The target is holo-[acyl-carrier-protein] synthase from Actinomycetes.

Target sequence: MILGLGVDLVFVPDFARQLEVPGTRFLEVFTGAERRAVERRVADRRVDSGGSAADHYAARWAAKEAFIKAWSVAIAGQAPPIAPSDVVWQEIEVYSDAWSRPLLRLHGAVAREVTRTLGPLSGSTGQKPGPADPKSGSTGQKPGPAEPNSGPADQESGSEFEIRIHLSMSHDGDAATATVIIEQV

Starting minibinder: MSWFPFAGFGSAGSLIRLHLAVFGPDMTEEQIDAAVDATHLSPEQKREFKRQAREYLARLRRRAQ

In silico complex, binder last:
């Protein structure tokens, strides 16, 4: 079930000018891994478009914004769970698989509030899979010493749904764009 | 406070949200003006945007006090 969809579009020339401002802190919204990934894409002659660093950063900013938009739709009727000024944008991280496909990974307060508002994250967002590993499936509950999890089957995680986050990004000409879908599976 | 202040300014609104996210209440009115002036917006849109951004910054500063 699709819970939310968000799209963002960045006019790259405006974005690039902000990166060039002396003392800019724009790169502070990106993780070290995100910055290194952009540097690799700019250096890699095998990519079709080549693109500037500004194109790749703008696409990743669009991804973070598109995620917040998708989340806002998914929680329609609720107040923002994190005040806009309190969002740690590095907690919405773009990374790539072995085939350079972009993915989203959530951390910290963003991951916690998504879990609280929508449900447990899966797949691309915080799971530690091997290719053959079953999902570990536990709810993350820590039983206290006073309440053993003595487990009638009715405490089951077997009826749990999971939240998956899908990302697509592109840049061309003066535009960078990203689309995010939040899905309950 | 809304997650999407300045939604009527499209991509330029997103950039100013980024500035305000990074600097918070420490952002100066001069920095707002320079950031908005560097966008592709029309002069009328820039004037309205600067007005809205000043109001938003004032709210951030009151929350920080």
């Amino acid at each position: 079930m699709i819970l939310g969809l968000g799209v963002d579009l960045v006019f790259v020339p405006d974005f690039a000018r902000q990166l060039e401002v002396p003392g800019t802190r724009f790169l502070e919204v990106f993780t070290g891994a995100e910055r290194r990934a952009v540097e690799r894409r700019v250096a890699d002659r095998r990519v079709d478009s080549g693109g500037s660093a500004a194109d790749h950063y703008a696409a990743r900013w669009a991804a973070k914004e598109a995620f917040i938009k998708a989340w806002s739709v998914a929680i329609a009727g609720q107040a923002p769970p994190i005040a806009p000024s309190d969002v740690v944008w590095q907690e919405i991280e773009v990374y790539s698989d072995a085939w350079s496909r972009p993915l989203l990974r959530l951390h910290g307060a963003v991951a916690r509030e998504v879990t609280r508002t929508l449900g447990p994250l899966s797949g691309s967002t915080g799971q530690k899979p091997g290719p053959a590993d079953p999902k570990s499936g536990s709810t993350g509950q820590k039983p206290g010493p006073a309440e053993p999890n003595s487990g009638p089957a009715d405490q089951e995680s077997g009826s749990e749904f999971e939240i998956r986050i899908h990302l697509s990004m592109s840049h061309d000409g003066d535009a960078a764009t990203a689309t995010v879908i939040i899905e309950q599976v | 406070m809304s997650w999407f202040p300045f939604a009527g300014f499209g991509s330029a609104g997103s950039l100013i949200r980024l500035h305000l996210a990074v600097f918070g209440p420490d952002m100066t009115e001069e920095q707002i003006d320079a950031a908005v002036d560097a966008t592709h917006l029309s002069p009328e849109q820039k004037r309205e945007f600067k007005r809205q951004a000043r109001e938003y910054l004032a709210r951030l500063r009151r929350r920080a006090q």

All structures and binding outcomes here come from computed predictions, and none has been measured.

How would you rate F4Q, in the binder's opening loop, for predicted affinity: positive, negative or null?

Result: Null, most likely. The binder's Phe4 lies against Ile68, Lys69 and Ser72 on a target helix, while glutamine keeps only the contact with Lys69. Since little changes overall, the aromatic packing here seems dispensable. The starting sequence remains the working design.

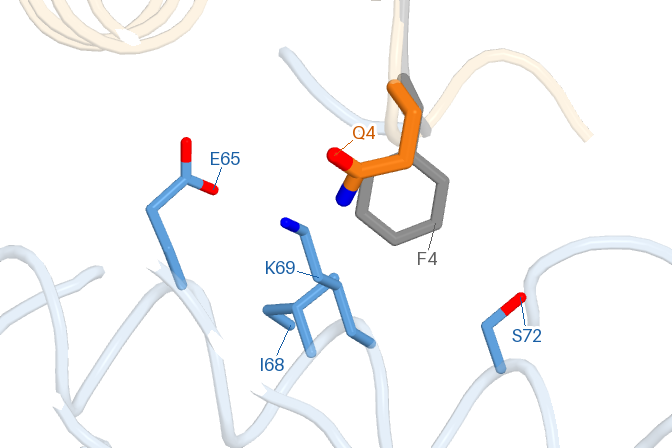
F4Q near target Glu65, Ile68, Lys69 and Ser72, with the old side chain gray, the new one orange and the target's residues blue. Here and below, any dashes link polar atoms that lie close in one sampled model; the text goes by what most predictions agree on, which may be fewer bonds.

With W3L, one position earlier in that loop, is predicted binding tightened or loosened?

Result: Loosened, by the look of it. The binder's Trp3 nestles among target Ile68, Trp71, Ser72, Ile75, Pro80, Pro81 and Pro84, and hydrogen-bonds to the backbone of Ile82. Leucine retains only Pro80. Although hydrophobic, it is probably too small to span this patch, and its side chain cannot donate a hydrogen bond. Trp3 stays.

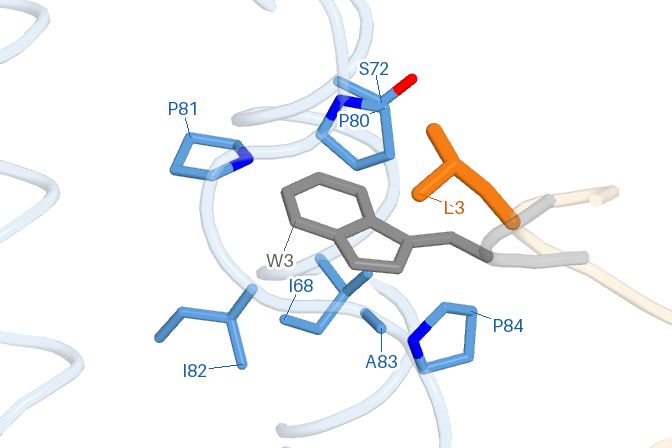
W3L with target Ile68, Ser72 and the stretch from Pro80 to Pro84.

Does Q31L, in the binder's second helix, impair modelled binding?

Result: No, it is predicted to improve binding. Gln31 has no lasting contact with the target, whereas leucine just grazes target Val21 and Pro22. Elsewhere, binder Val22 now meets target Glu28, and binder Thr39 meets target Asp14. A nonpolar side chain may suit this nonpolar loop, though so light a touch suggests that some of the benefit is indirect. Q31L joins the working design.

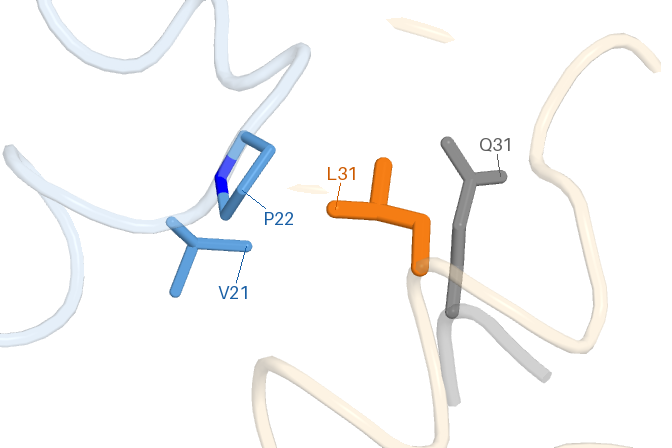
Q31L beside target Val21 and Pro22.

True or false: would A12G, in the first helix, cost the binder some of its predicted binding?

Result: True, binding is expected to weaken. Ala12 only brushes target Asp14, and glycine loses even that, while binder Phe23 gains a contact with target Thr24. These small shifts hardly explain the drop. Glycine's flexibility may unsettle this early part of the helix. The swap is set aside.

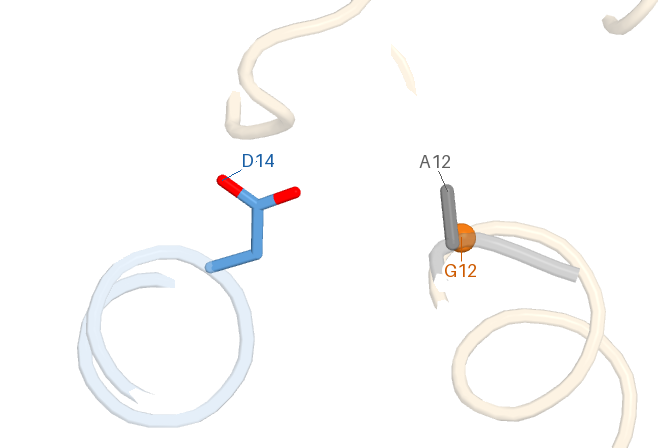
A12G next to target Asp14.

Is S14L, also in the first helix, expected to increase the binder's affinity?

Result: No; a decrease is expected. The hydroxyl of binder Ser14 hydrogen-bonds to target Trp61. Leucine gives up that bond and presses against target Asp8, Trp61 and Glu65. Placing a greasy side chain beside acidic groups is probably a poor exchange for a well-placed polar contact. The working design keeps serine.

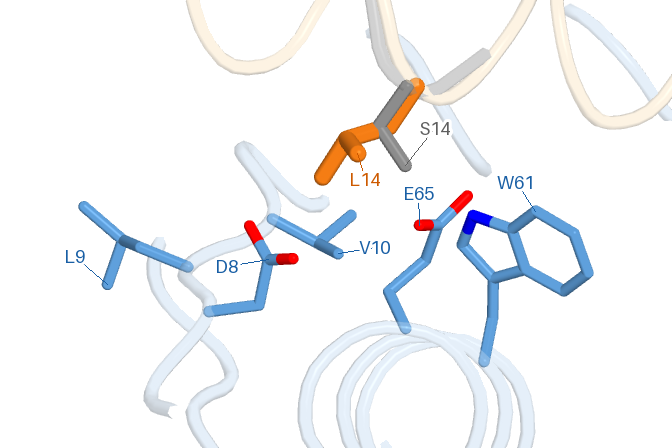
S14L among target Asp8, Val10, Trp61 and Glu65.

At the same position, would you rate S14Y as positive, negative or null for predicted affinity?

Result: Negative, most likely. Tyrosine rests against target Glu65 and, despite having a hydroxyl, does not reproduce the bond to Trp61. Farther along, binder Val22 gains a backbone hydrogen bond to target Arg25 but loses touch with Glu28. Both larger residues forfeit the Trp61 bond, which suggests that the site needs a short polar side chain. Ser14 stays.

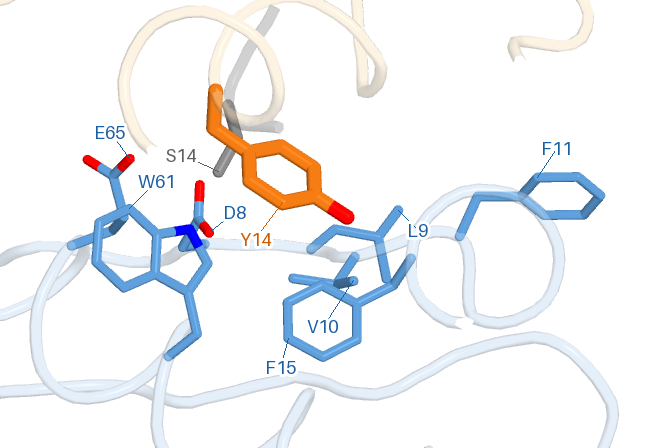
S14Y with target Val10, Phe11, Phe15, Trp61 and Glu65.

Back in the opening loop, does W3D tighten or loosen modelled binding?

Result: It appears to loosen it. Aspartate merely skims target Ser72 and Pro84, giving up tryptophan's broad packing and its hydrogen bond to Ile82. The neighbouring binder Phe4 also slips away from target Ser72. Like leucine, aspartate seems too small to cover this largely nonpolar surface, and its charge is a poor match too. Tryptophan is retained.

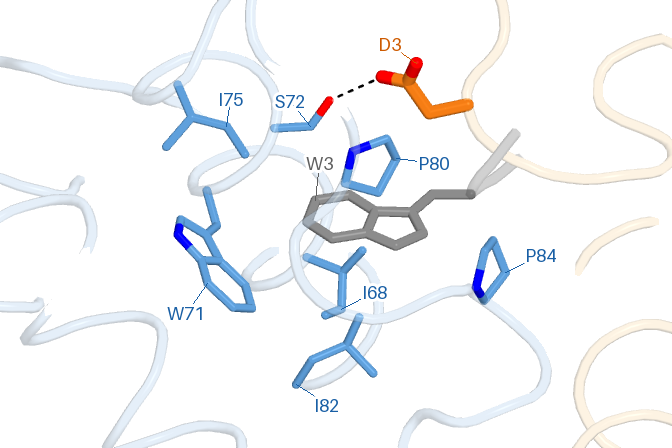
W3D with target Ile68, Trp71, Ser72, Ile75, Pro80, Ile82 and Pro84.

Does A21S, late in the first helix, impair the binder's predicted hold on the target?

Result: No, the hold is predicted to improve. Binder Ala21 simply sits against target Trp89, whereas serine forms a hydrogen bond with it. The binder's Arg17 also comes to lie against Trp89. A tryptophan ring carries an NH group, and serine plausibly offers it a partner while adding little bulk. A21S is carried forward along with Q31L.

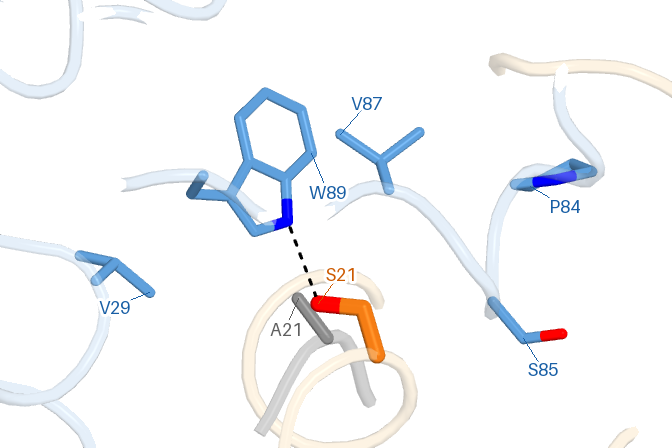
A21S near target Val29, Pro84, Ser85, Val87 and Trp89.

True or false: would H40Y, in the loop after the second helix, cost the binder some modelled affinity?

Result: True, some is predicted to be lost. Binder His40 contacts target Phe11 and Asp14, and hydrogen-bonds to Asp14 through both its backbone and its side chain. Tyrosine keeps the backbone bond and touches target Phe11, Pro13 and Arg17, but the side-chain bond disappears. Binder Arg17 also leaves target Trp89. Histidine's compact polar ring probably fits the aspartate better, and His40 remains.

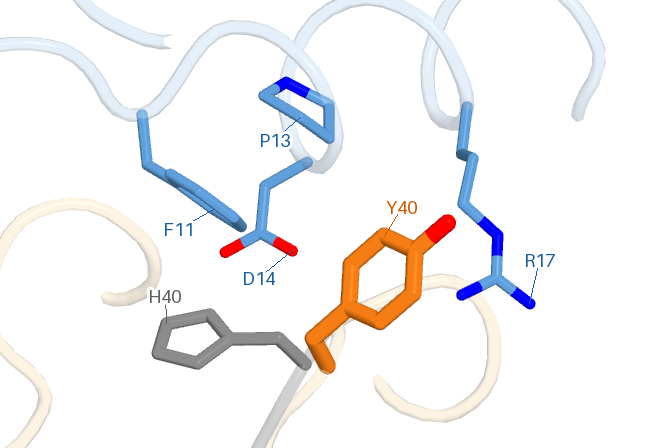
H40Y with target Phe11, Pro13, Asp14 and Arg17.

Is T39Y, just before it in the loop, expected to increase affinity?

Result: No; a large decrease is expected. Binder Thr39 lies against target Asp14, and tyrosine extends to Gln18 as well. Meanwhile, binder Leu15 loses its contact with target Gln18, and binder His40 loses both its packing and its side-chain hydrogen bond with Asp14. The bulky ring appears to displace its neighbours from useful contacts. The swap is dropped.

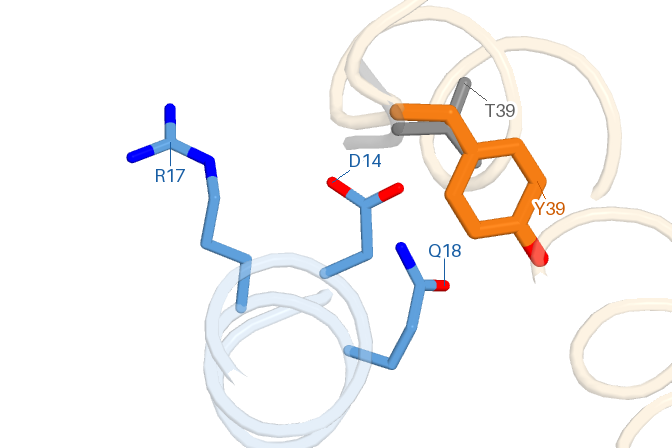
T39Y beside target Asp14, Arg17 and Gln18.

How would you rate L15F, in the middle of the first helix: positive, negative or null for predicted affinity?

Result: Most likely negative. The binder's Leu15 fits among target Asp14, Phe15, Gln18 and Phe26. Phenylalanine keeps all of these and adds Val10, but binder His19 trades its hydrogen bond with target Gln18 for one with Thr24. The larger ring may force an unfavorable adjustment in a space that leucine already fills. Leucine stays.

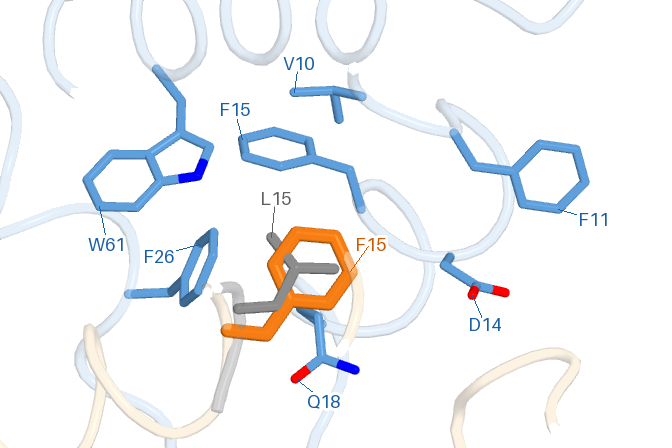
L15F among target Val10, Asp14, Phe15, Gln18 and Phe26.

With L18G, one turn farther along the helix, is predicted binding tightened or loosened?

Result: Tightened, by the look of it. Binder Leu18 sits against target Phe26, Val29 and Trp61, while glycine makes only faint contact with these and Trp89. However, binder Pro5 now meets target Pro84, and binder Ser21 hydrogen-bonds to the Pro84 backbone, although binder Arg17 parts from Trp89. Removing a hydrophobic side chain usually costs binding, but here it may let the binder settle into a better position. L18G enters the working design, joining Q31L and A21S.

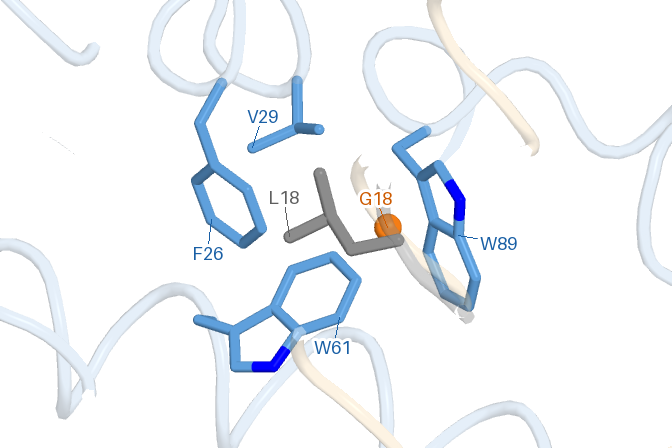
L18G facing target Phe26, Val29, Trp61 and Trp89.

Does A12E, near the start of the first helix, impair modelled binding?

Result: No; predicted binding is left about intact. Where alanine grazes target Asp14, glutamate lies against it, bringing like charges together. Binder Ser11 loses its hydrogen bond to the target's Phe11 backbone, and binder Thr39 leaves Asp14. On the other hand, binder Met1 reaches target Ala83, and Trp3 gains contact with Ala79 and a hydrogen bond to the Gln78 backbone. These changes may cancel, and glutamate, unlike glycine, is comfortable in a helix. Ala12 is kept.

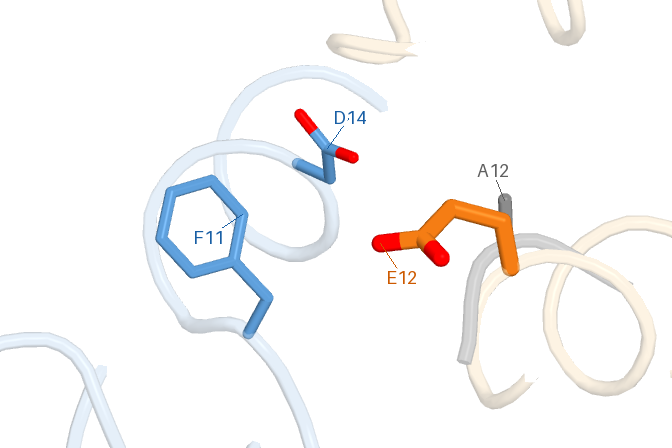
A12E near target Phe11 and Asp14.

True or false: would R63E, near the end of the third helix, cost the binder some predicted binding?

Result: False; binding is expected to be largely retained. Binder Arg63 only just reaches target Asp86, and glutamate makes no persistent contact. Reversing a charge near an aspartate could matter in a close pairing, but this position seems too peripheral. The working design is unchanged.

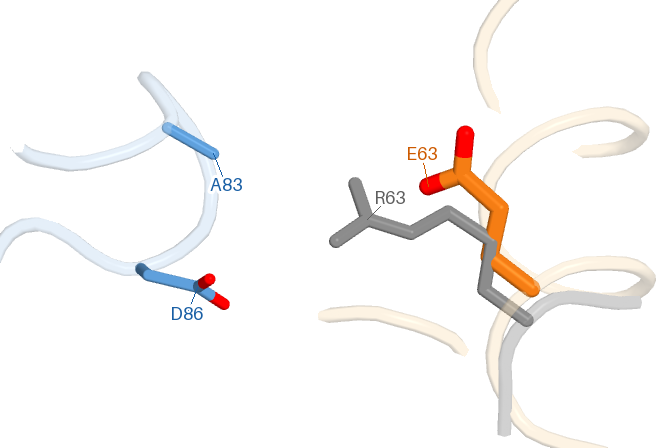
R63E with target Ala83 and Asp86.

Is A38D, at the end of the second helix, expected to increase affinity?

Result: No; the prediction is a decrease. Binder Ala38 rests against target Arg17. Aspartate does too, but forms no salt bridge despite the opposite charges. Binder His19 gains a hydrogen bond to target Thr24. The contacts do not account for the loss, though aspartate may be costly to shield from water and is a poorer helix former than alanine. The swap is not kept.

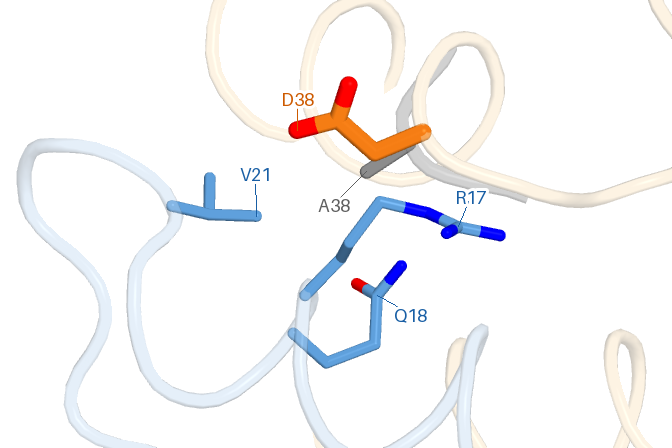
A38D beside target Arg17, Gln18 and Val21.

At that same position, is A38I positive, negative or null for predicted affinity?

Result: Negative, in all likelihood. Isoleucine extends alanine's contact with target Arg17 to Gln18 and Val21, and its backbone hydrogen-bonds to Arg17. Yet binder His19 switches its hydrogen bond from target Gln18 to Thr24. With charged and hydrophobic replacements both faring worse, the position seems to prefer a small, helix-friendly residue. Ala38 stays.

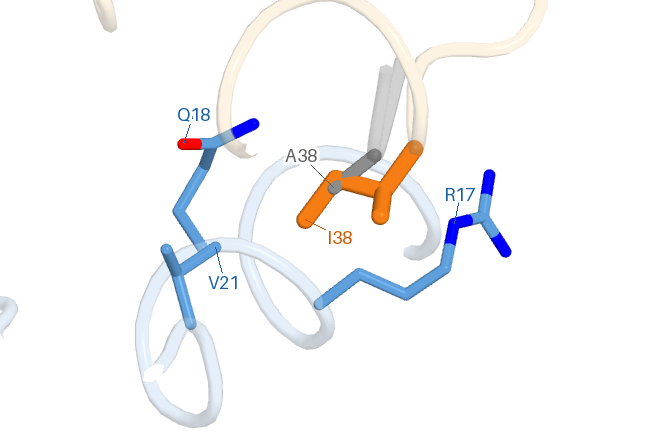
A38I beside target Arg17, Gln18 and Val21.

With L60K, in the third helix, is modelled binding tightened or loosened?

Result: Seemingly neither. Binder Leu60 leans on target Ser85. Lysine keeps that contact, hydrogen-bonds to the serine's side chain and backbone, and forms a salt bridge with target Asp86. Binder Trp3 also gains contacts with target Gln78 and Ala79, and binder Ser14 packs against Trp61. However, binder Ser21 loses its hydrogen bonds to target Pro84 and Trp89, which may offset the gains. The working design keeps leucine.

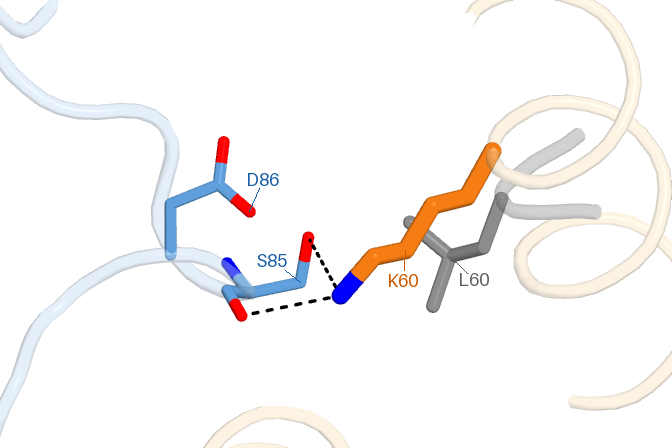
L60K with target Ser85 and Asp86.

Does M1I, at the binder's amino terminus, impair predicted binding?

Result: No; binding is modelled as essentially the same. Methionine brushes target Pro80, and isoleucine brushes both Pro80 and Pro84. Neither nonpolar side chain engages firmly, which probably explains why the choice matters so little. Met1 remains.

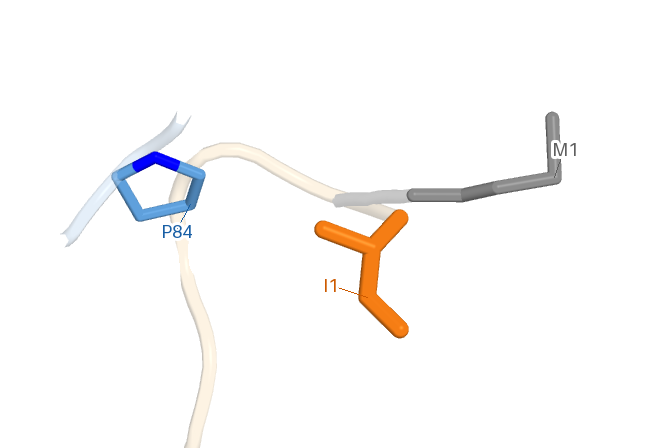
M1I near target Pro84.

The best design overall carries L18G, A21S and Q31L. It is predicted to bind far better than the starting design, and its interface is modelled with confidence.

Final sequence: MSWFPFAGFGSAGSLIRGHLSVFGPDMTEELIDAAVDATHLSPEQKREFKRQAREYLARLRRRAQ

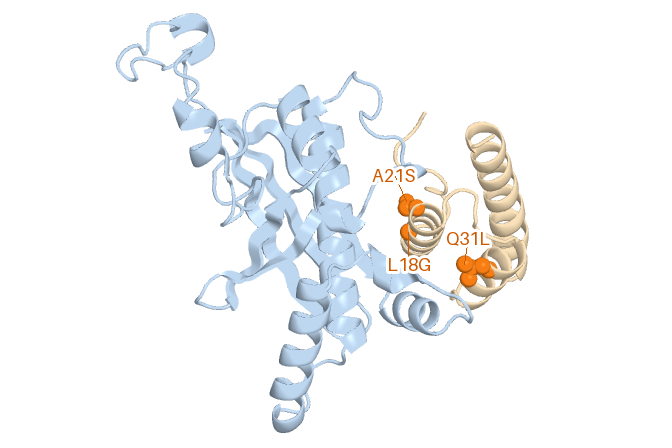
The whole final complex, with the target pale blue, the binder pale orange and the side chains that differ from the start as orange spheres.

So what does this target want from a binder? The predictions favor a large aromatic residue, tryptophan, at binder position 3 to cover the patch around target Ile68, Trp71 and Pro80. Along the first helix, they favor serines at 14 and 21 to hydrogen-bond with target Trp61 and Trp89, leucine at 15 against target Phe15 and Phe26, and glycine over leucine at 18. Binder Arg17 forms a salt bridge with target Glu65 in both the starting and final models, though no swap tests its worth. Leucine at 31 suits the target's Val21 and Pro22 loop, while small Ala38 and Thr39 and polar His40 suit the surface around target Asp14 and Arg17.

The predictions argue against shrinking Trp3, putting glycine at 12, or adding bulk at 14, 15, 38, 40 and especially 39. Positions 1, 4, 60 and 63 tolerate the swaps tried. New contacts often come at the expense of a neighbour's hydrogen bond, so each swap is best judged across the whole interface.